The target is an anti-sigma factor antagonist from Actinomycetota.

Target sequence: MAIEFGIKDRSVGADTHVVSVSGEVDLFTAPTFKQRVMAPIAAGVEHVVVDLTEATFVDSSSLGVLIGAHRRLKSRGGRLVVACNNEAIVKTFRITGLDGVFRLVDSVEAALGEGAEAA

Starting binder sequence: MSEKEELLREQVRIVREFLEYIKKKYPRVRKRIKIEEILERFKEQAKDVQEEGSDENSKVFLILYLASIDRSARKEEERRRRQ

Structure prediction before any mutation:
């Protein structure tokens, strides 16, 4: 079952941007993913949510994008939250040992609401 | 040169050699494998992993990055074979 790679993004309030990914993020699509994640950070957005709830696969090249975004937001008091409820994708985070670096929640609603504070 | 910088250089060399191998392994995707662009991205990402993680995280990241390269190239090669 091959879902086409896609990215949608939107602003939520004054300080939050949501980047939603569908399909597979891999070596060839990671540059597009990076551009869409980094653009709001460069524009001064303090809170970025990366929505992987419609993603079917991610790999270490996409994890690298997330680590870079995390570092840039952290350095100026912002934060990255990753929304993902796919066990296989979450396992990819765990294998690298980087699940302790990211704030992971299971839905975009949780990332935007009080659930993000509990995570 | 620091130990972290030396390790990063070695990892970049490993990825470069692997990309050269992958270009030979998957001829239909050869022109899409932009080695220098991929290495620049890898170098940035590997440095970020060094800063946020441990030496072990860096080693695991490299191993999975090599696997990612092979998987991505194989899928694209198979896609192009059908065209």
């Amino acid at each position: 079952m091959a879902i086409e790679f896609g990215i949608k993004d939107r602003s939520v309030g004054a300080d939050t941007h949501v980047v939603s990914v569908s399909g597979e993020v891999d070596l060839f699509t990671a540059p597009t993913f990076k551009q869409r994640v980094m653009a709001p950070i460069a524009a001064g957005v303090e809170h970025v949510v990366v929505d992987l709830t419609e993603a079917t696969f991610v790999d270490s090249s996409s994890l690298g994008v997330l680590i870079g975004a995390h570092r840039r937001l952290k350095s100026r008091g912002g934060r990255l939250v990753v929304a993902c409820n796919n066990e296989a994708i979450v396992k990819t985070f765990r294998i690298t040992g980087l699940d302790g670096v990211f704030r992971l929640v299971d839905s975009v609603e949780a990332a935007l609401g009080e659930g993000a504070e509990a995570a | 040169m620091s130990e972290k910088e030396e390790l990063l250089r070695e990892q970049v060399r490993i990825v470069r050699e692997f990309l050269e191998y992958i270009k030979k392994k998957y001829p239909r995707v050869r022109k899409r494998i932009k080695i220098e662009e991929i290495l620049e991205r890898f170098k940035e990402q590997a440095k970020d992993v060094q800063e946020e993680g441990s030496d072990e995280n860096s080693k695991v990241f490299l191993i999975l990055y090599l696997a990612s390269i092979d998987r991505s190239a194989r899928k694209e090669e198979e896609r192009r074979r059908r065209q």

All structures and binding effects here are computed, not measured, and may be mistaken.

Problem: The first variant changes the binder's asparagine 57 to glycine and alanine 67 to glutamate. Asn57 hydrogen-bonds to the backbone of target Thr96, while Ala67 has no lasting contact. How does it compare with the starting design?

Solution: Predicted stability is about the same, so the starting design remains the incumbent, the best so far. Gly57 only grazes Thr96 and Glu67 finds no partner, suggesting that the lost hydrogen bond is dispensable.

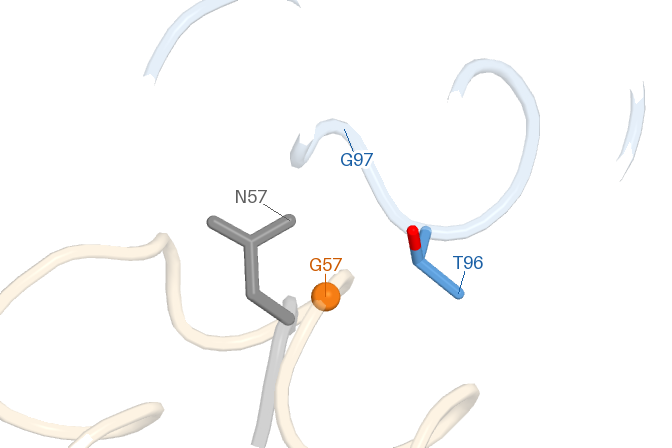
Asparagine 57 to glycine near target Thr96 and Gly97, with the old side chain gray, the new orange and target residues blue. These views use one predicted model apiece and draw its polar contacts as dashes; the text follows the consensus of the predictions, so the two can differ.

Problem: What follows from changing isoleucine 33 to leucine, valine 49 to phenylalanine, tyrosine 65 to histidine and serine 68 to alanine? On the target, Ile33 rests against Phe28, Val49 grazes Ile67, Tyr65 meets Ser60 and Ser61, and Ser68 hydrogen-bonds to Asp59.

Solution: The variant is predicted to stabilize the complex and becomes the incumbent. Phe49, in helix 3, spans target Ile67, Thr96 and Leu98, and His65 adds a hydrogen bond to Ser60. Leu33 stays against Phe28, and Ala68 touches Asp59 without bonding. Covering a hydrophobic patch with a ring plausibly helps, though no substitution is isolated.

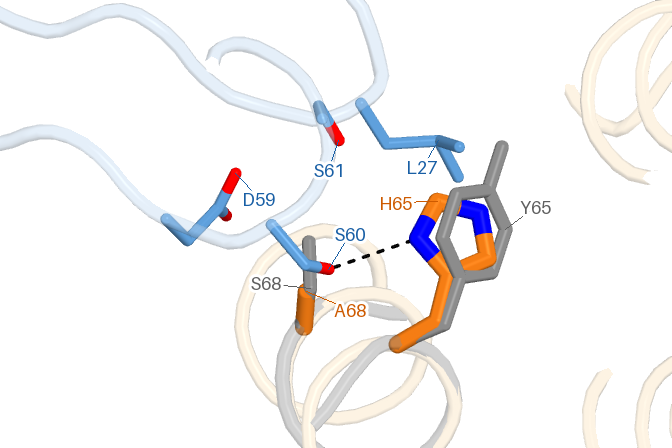
Tyrosine 65 to histidine and serine 68 to alanine, with target Leu27, Asp59, Ser60 and Ser61.

Problem: A variant changes phenylalanine 49 to tyrosine, asparagine 57 to aspartate, phenylalanine 61 to leucine and alanine 73 to valine. Phe49 covers the target's Ile67 patch, Asn57 touches Thr96, Phe61 lies against Ser60, and Ala73 grazes Phe28. What happens?

Solution: These substitutions are predicted to destabilize the complex greatly and are dropped. Tyr49 hydrogen-bonds to the backbone of target Thr96, but Asp57 loses its contact, Leu61 scarcely reaches Ser60, and Val73 remains peripheral. Looser packing along helix 4 may be responsible.

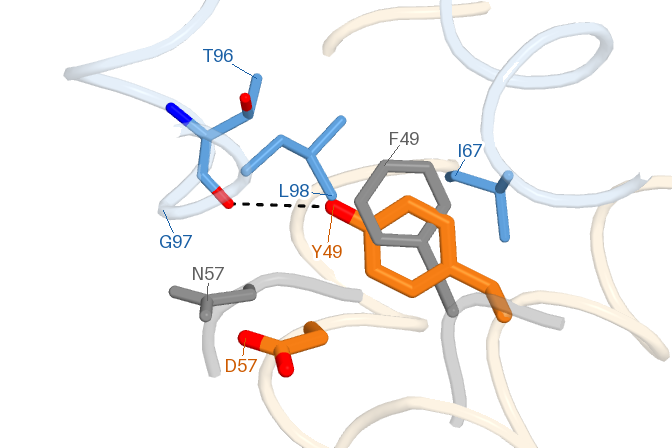
Phenylalanine 49 to tyrosine and asparagine 57 to aspartate, with target Ile67, Thr96, Gly97 and Leu98.

Problem: Binder Glu52 touches target Ile67 and His70 and forms salt bridges with Arg71 and Lys74. What is the effect of changing glutamate 52 to leucine?

Solution: The predicted stability hardly moves, and the incumbent stays. Leu52 nestles against target Ile67 and Val101, while binder Glu51 pairs with target Arg71. Hydrophobic contact and a neighboring charge may offset the lost bridges.

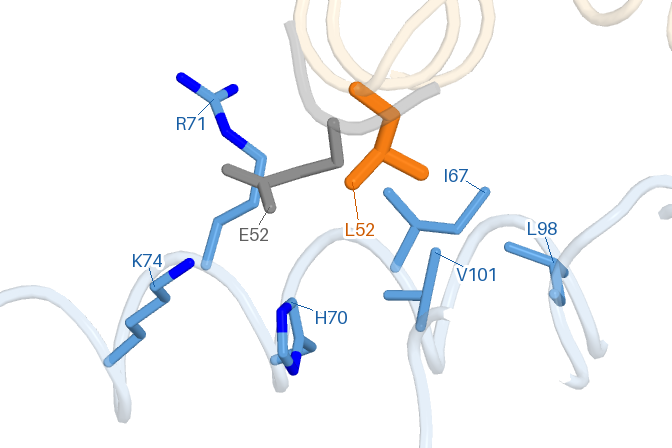
Glutamate 52 to leucine, with target Ile67, His70, Arg71, Lys74 and Val101.

Problem: Leu33, in a binder loop, leans on target Phe28. How does changing leucine 33 to glutamate fare?

Solution: It is predicted to destabilize the complex, so leucine stays. Glu33 makes no steady contact, and binder Ile69 loses touch with target Leu27. A carboxylate probably prefers water to the exposed aromatic ring.

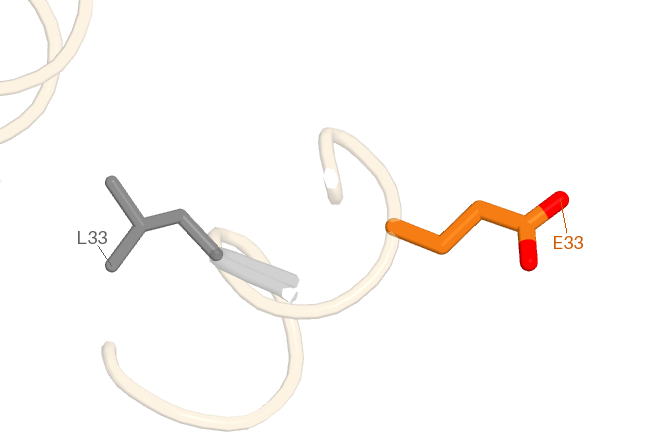
Leucine 33 to glutamate, with the old binder laid onto the new pose and no target residue near enough to draw.

Problem: Consider phenylalanine 61 to leucine, leucine 64 to valine, alanine 68 to aspartate and alanine 73 to leucine. The old residues touch target Ser60, Ile95, Asp59 and, faintly, Phe28, respectively. What results?

Solution: The set is predicted to destabilize the complex severely and is discarded. Leu73 reaches target Phe28, but Leu61 and Val64 only skim the surface. Asp68 hydrogen-bonds to target Ser60 while sitting close to the like charge of Asp59. Repulsion and lost packing could both contribute.

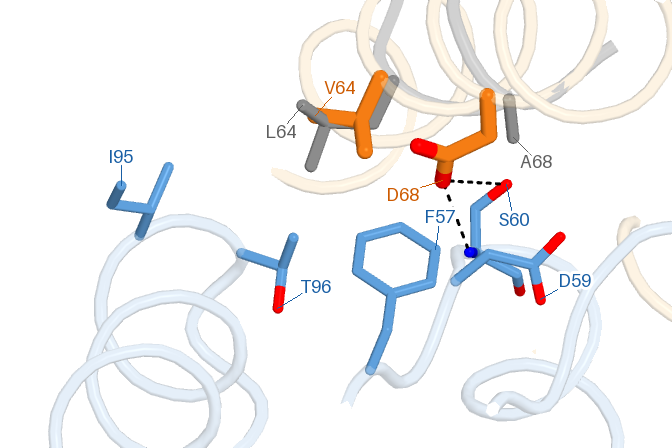
Alanine 68 to aspartate and leucine 64 to valine, with target Phe57, Asp59, Ser60, Ile95 and Thr96.

Problem: Arg41, in binder helix 3, only brushes target Leu27 and Pro31. What does changing arginine 41 to tyrosine do?

Solution: This substitution is predicted to destabilize the complex greatly, and Arg41 is kept. Tyr41 lies against target Ala30 and Lys34 and hydrogen-bonds to the Ala30 backbone, while binder His65 fits less closely against target Ser60. These contacts do not explain so large a loss.

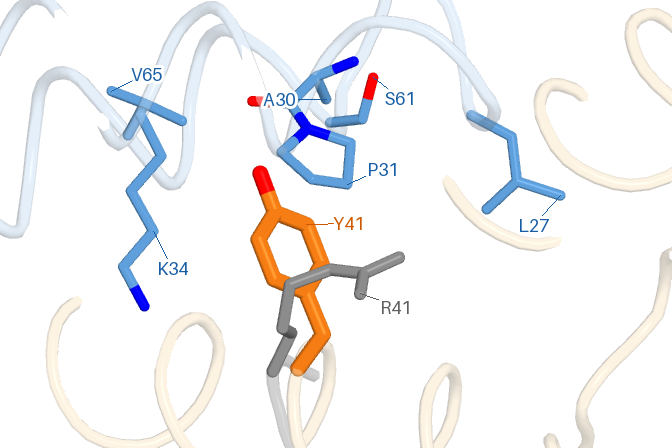
Arginine 41 to tyrosine, with target Leu27, Ala30, Pro31 and Lys34.

Problem: A variant changes asparagine 57 to lysine and serine 72 to alanine. Asn57 touches target Thr96, while Ser72 sits against Asp26, Leu27 and Phe28 and hydrogen-bonds to the Leu27 backbone. How does it compare?

Solution: The pair is predicted to stabilize the complex, giving a new incumbent. Lys57 still touches Thr96, and Ala72 keeps the same neighbors without the hydrogen bond. Alanine may suit this largely nonpolar spot and favor helix 4, but the credit cannot be divided.

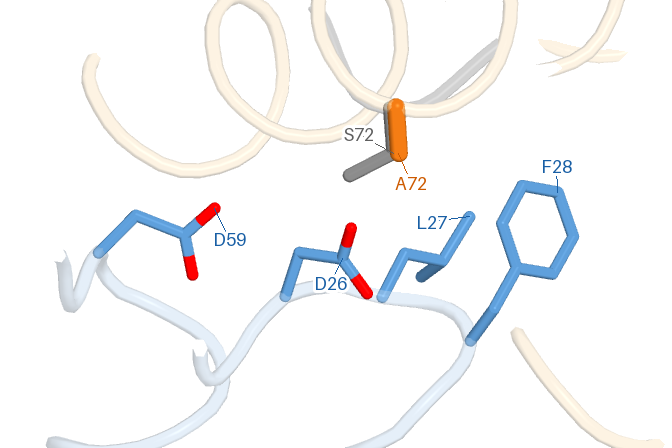
Serine 72 to alanine, with target Asp26, Leu27, Phe28 and Asp59.

Problem: Binder Asp48 touches target Ile67 and forms a salt bridge with Arg71, and binder Phe61 lies across target Ser60 and Gly64. What comes of changing aspartate 48 to asparagine and phenylalanine 61 to tyrosine?

Solution: Together they are predicted to destabilize the complex sharply, and neither is kept. Asn48 offers target Arg71 a hydrogen bond in place of the bridge. Tyr61 bonds to the Ser60 backbone but leaves Gly64. Either the lost charge or a poorly accommodated hydroxyl could be costly.

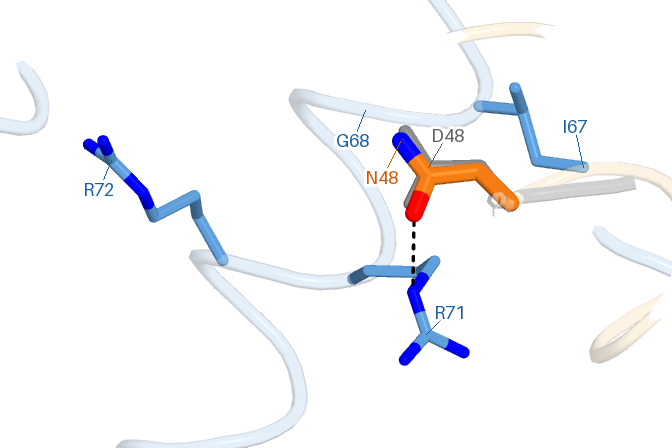
Aspartate 48 to asparagine, with target Ile67, Gly68, Arg71 and Arg72.

Problem: With binder Phe61 resting on target Ser60 and Gly64, what happens on changing phenylalanine 61 to leucine alone?

Solution: The change is predicted to destabilize the complex greatly, so Phe61 stays. Leu61 hardly reaches Ser60 and misses Gly64. Glycine leaves an open stretch of helix surface that a flat ring probably covers better than a branched chain. This substitution could account for much of the loss in both earlier variants carrying it.

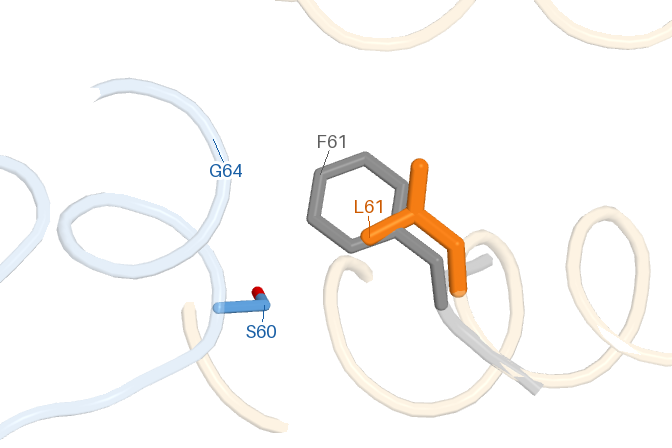
Phenylalanine 61 to leucine, with target Ser60 and Gly64.

Problem: Gly53, in binder helix 3, has no lasting target contact. What is the effect of changing glycine 53 to leucine?

Solution: Leucine is predicted to stabilize the complex and joins the incumbent. It settles against target Gly97 and Val101, and binder Lys57 gains a hydrogen bond to the backbone of target Ile95. Leu53 likely extends the hydrophobic contact beside Phe49 and may also steady its helix.

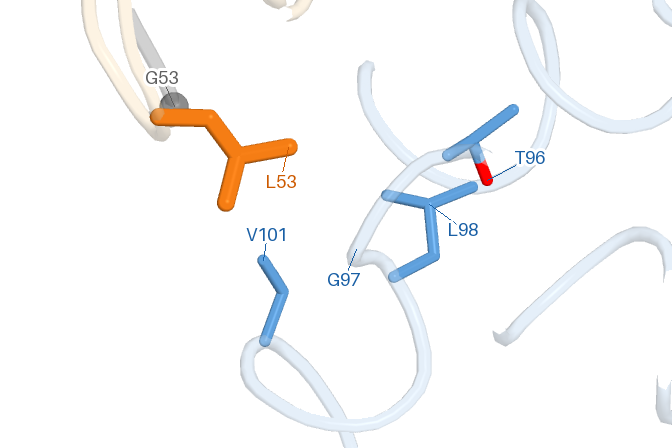
Glycine 53 to leucine, with target Thr96, Gly97, Leu98 and Val101.

Problem: Binder Leu33 touches target Phe28, and binder Ala72 sits against target Asp26, Leu27 and Phe28. How do leucine 33 to glutamine and alanine 72 to valine fare together?

Solution: They are predicted to destabilize the complex heavily and are set aside. Both new residues keep the old neighbors, but binder Val29 and Arg32 lose target Phe28. Valine may crowd the loop, or polar glutamine may suit the ring poorly.

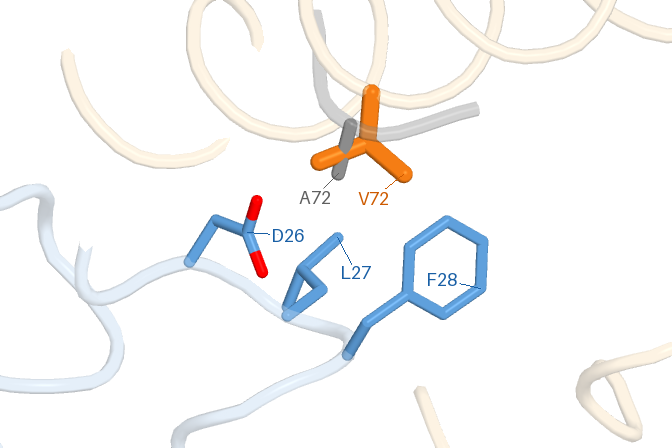
Alanine 72 to valine, with target Asp26, Leu27 and Phe28.

Problem: Take glutamine 11 to methionine, arginine 41 to glutamate, leucine 62 to phenylalanine and histidine 65 to glutamine. Gln11 and Leu62 have no steady target contact, Arg41 brushes target Leu27 and Pro31, and His65 hydrogen-bonds to target Ser60. What follows?

Solution: Predicted stability is essentially unchanged, as is the incumbent. Glu41 forms a salt bridge with target Lys34, Gln65 preserves the bonding to Ser60, and Met11 and Phe62 stay out of contact. Glutamine seems able to stand in for histidine, although opposing effects could be cancelling.

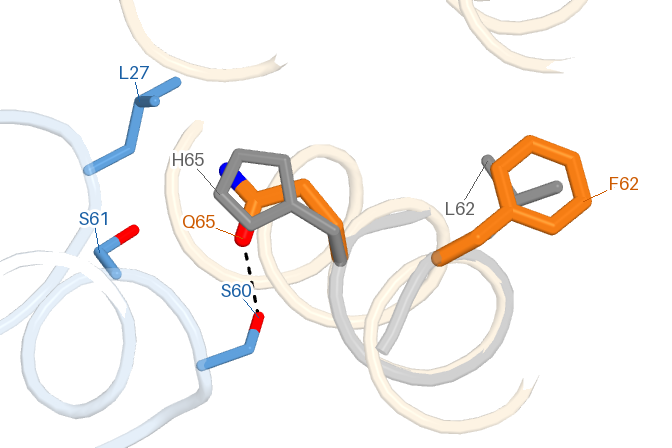
Histidine 65 to glutamine and leucine 62 to phenylalanine, with target Leu27, Ser60 and Ser61.

Problem: Binder Phe49 covers target Ile67, Thr96 and Leu98, while binder Glu52 engages target Ile67, His70, Arg71 and Lys74. What about changing phenylalanine 49 to glutamine and glutamate 52 to glutamine?

Solution: The variant is predicted to destabilize the complex greatly and is not kept. Both glutamines make only glancing contact, and binder Leu53 slips off target Gly97 and Val101. Since leucine is tolerated at 52, lost hydrophobic cover seems a likelier cause than lost charge alone.

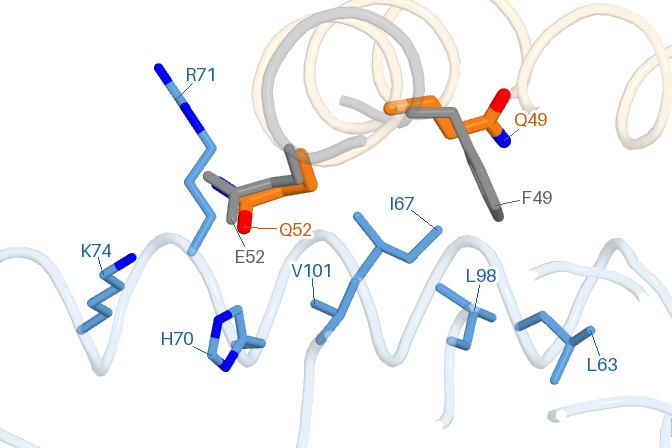
Glutamate 52 to glutamine and phenylalanine 49 to glutamine, with target Ile67, His70, Arg71, Lys74 and Leu98.

Problem: Arg32, in binder helix 2, lies against target Phe28. What does changing arginine 32 to methionine do?

Solution: It leaves predicted stability about level, and the incumbent keeps arginine. Met32 also lies against Phe28, suggesting that a long side chain serves here with or without a charge.

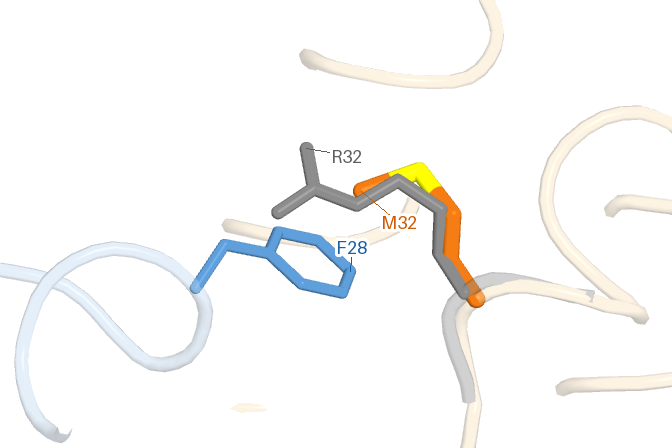
Arginine 32 to methionine, with target Phe28.

Problem: A variant changes phenylalanine 49 to histidine, glutamate 51 to isoleucine, leucine 53 to alanine and alanine 73 to serine. On the target, Phe49 covers the Ile67 patch, Glu51 pairs with Arg71, Leu53 meets Gly97 and Val101, and Ala73 grazes Phe28. How does it fare?

Solution: It is predicted to destabilize the complex drastically and is discarded. The binder cannot be placed reliably, so its new contacts are unknown. Weakening hydrophobic cover while removing a salt bridge is a plausible cause.

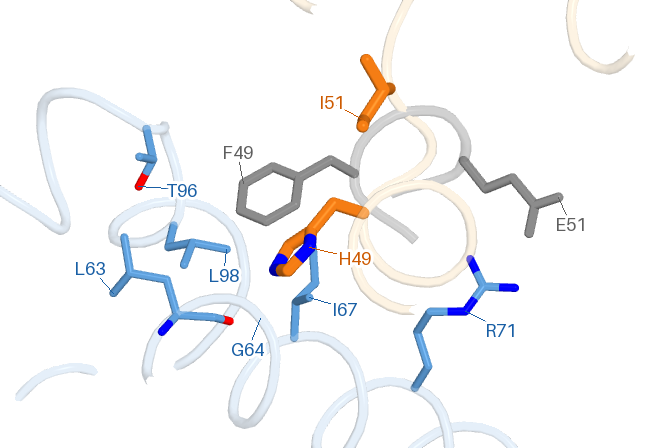
Phenylalanine 49 to histidine and glutamate 51 to isoleucine, laid onto the earlier design's pose, with target Ile67, Arg71, Thr96 and Leu98.

The last incumbent is the best design overall, carrying Leu33, Phe49, Leu53, Lys57, His65, Ala68 and Ala72. Its interface is modelled with confidence, and it is predicted to form a far more stable complex than the starting binder.

Final binder sequence: MSEKEELLREQVRIVREFLEYIKKKYPRVRKRLKIEEILERFKEQAKDFQEELSDEKSKVFLILHLAAIDRAARKEEERRRRQ

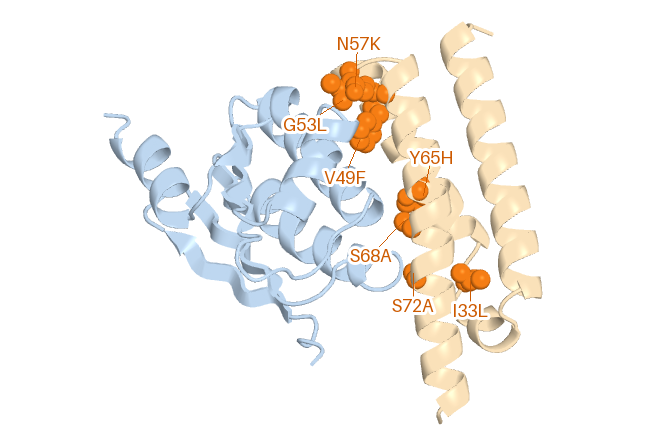
The final complex, with the target pale blue, the binder pale orange and side chains that differ from the start as orange spheres.

The predictions favor a binder that covers this target's nonpolar surfaces: phenylalanine at 61 over target Ser60 and Gly64, leucine at 53 against Gly97 and Val101, and a hydrophobic residue at 33 beside Phe28. On evidence from combined substitutions, they also favor phenylalanine at 49 over target Ile67, Thr96 and Leu98, small residues at 68 and 72 against Asp59 and the Asp26 to Phe28 loop, and a hydrogen-bonding side chain at 65 for Ser60. Acidic binder residues at 48, 51 and 52 meet target Arg71, though leucine serves about as well at 52.

The predictions weigh directly against leucine at 61, tyrosine at 41 and glutamate at 33. Less certainly, they disfavor polar replacements at 49, aspartate at 68, valine at 72, and asparagine at 48 paired with tyrosine at 61.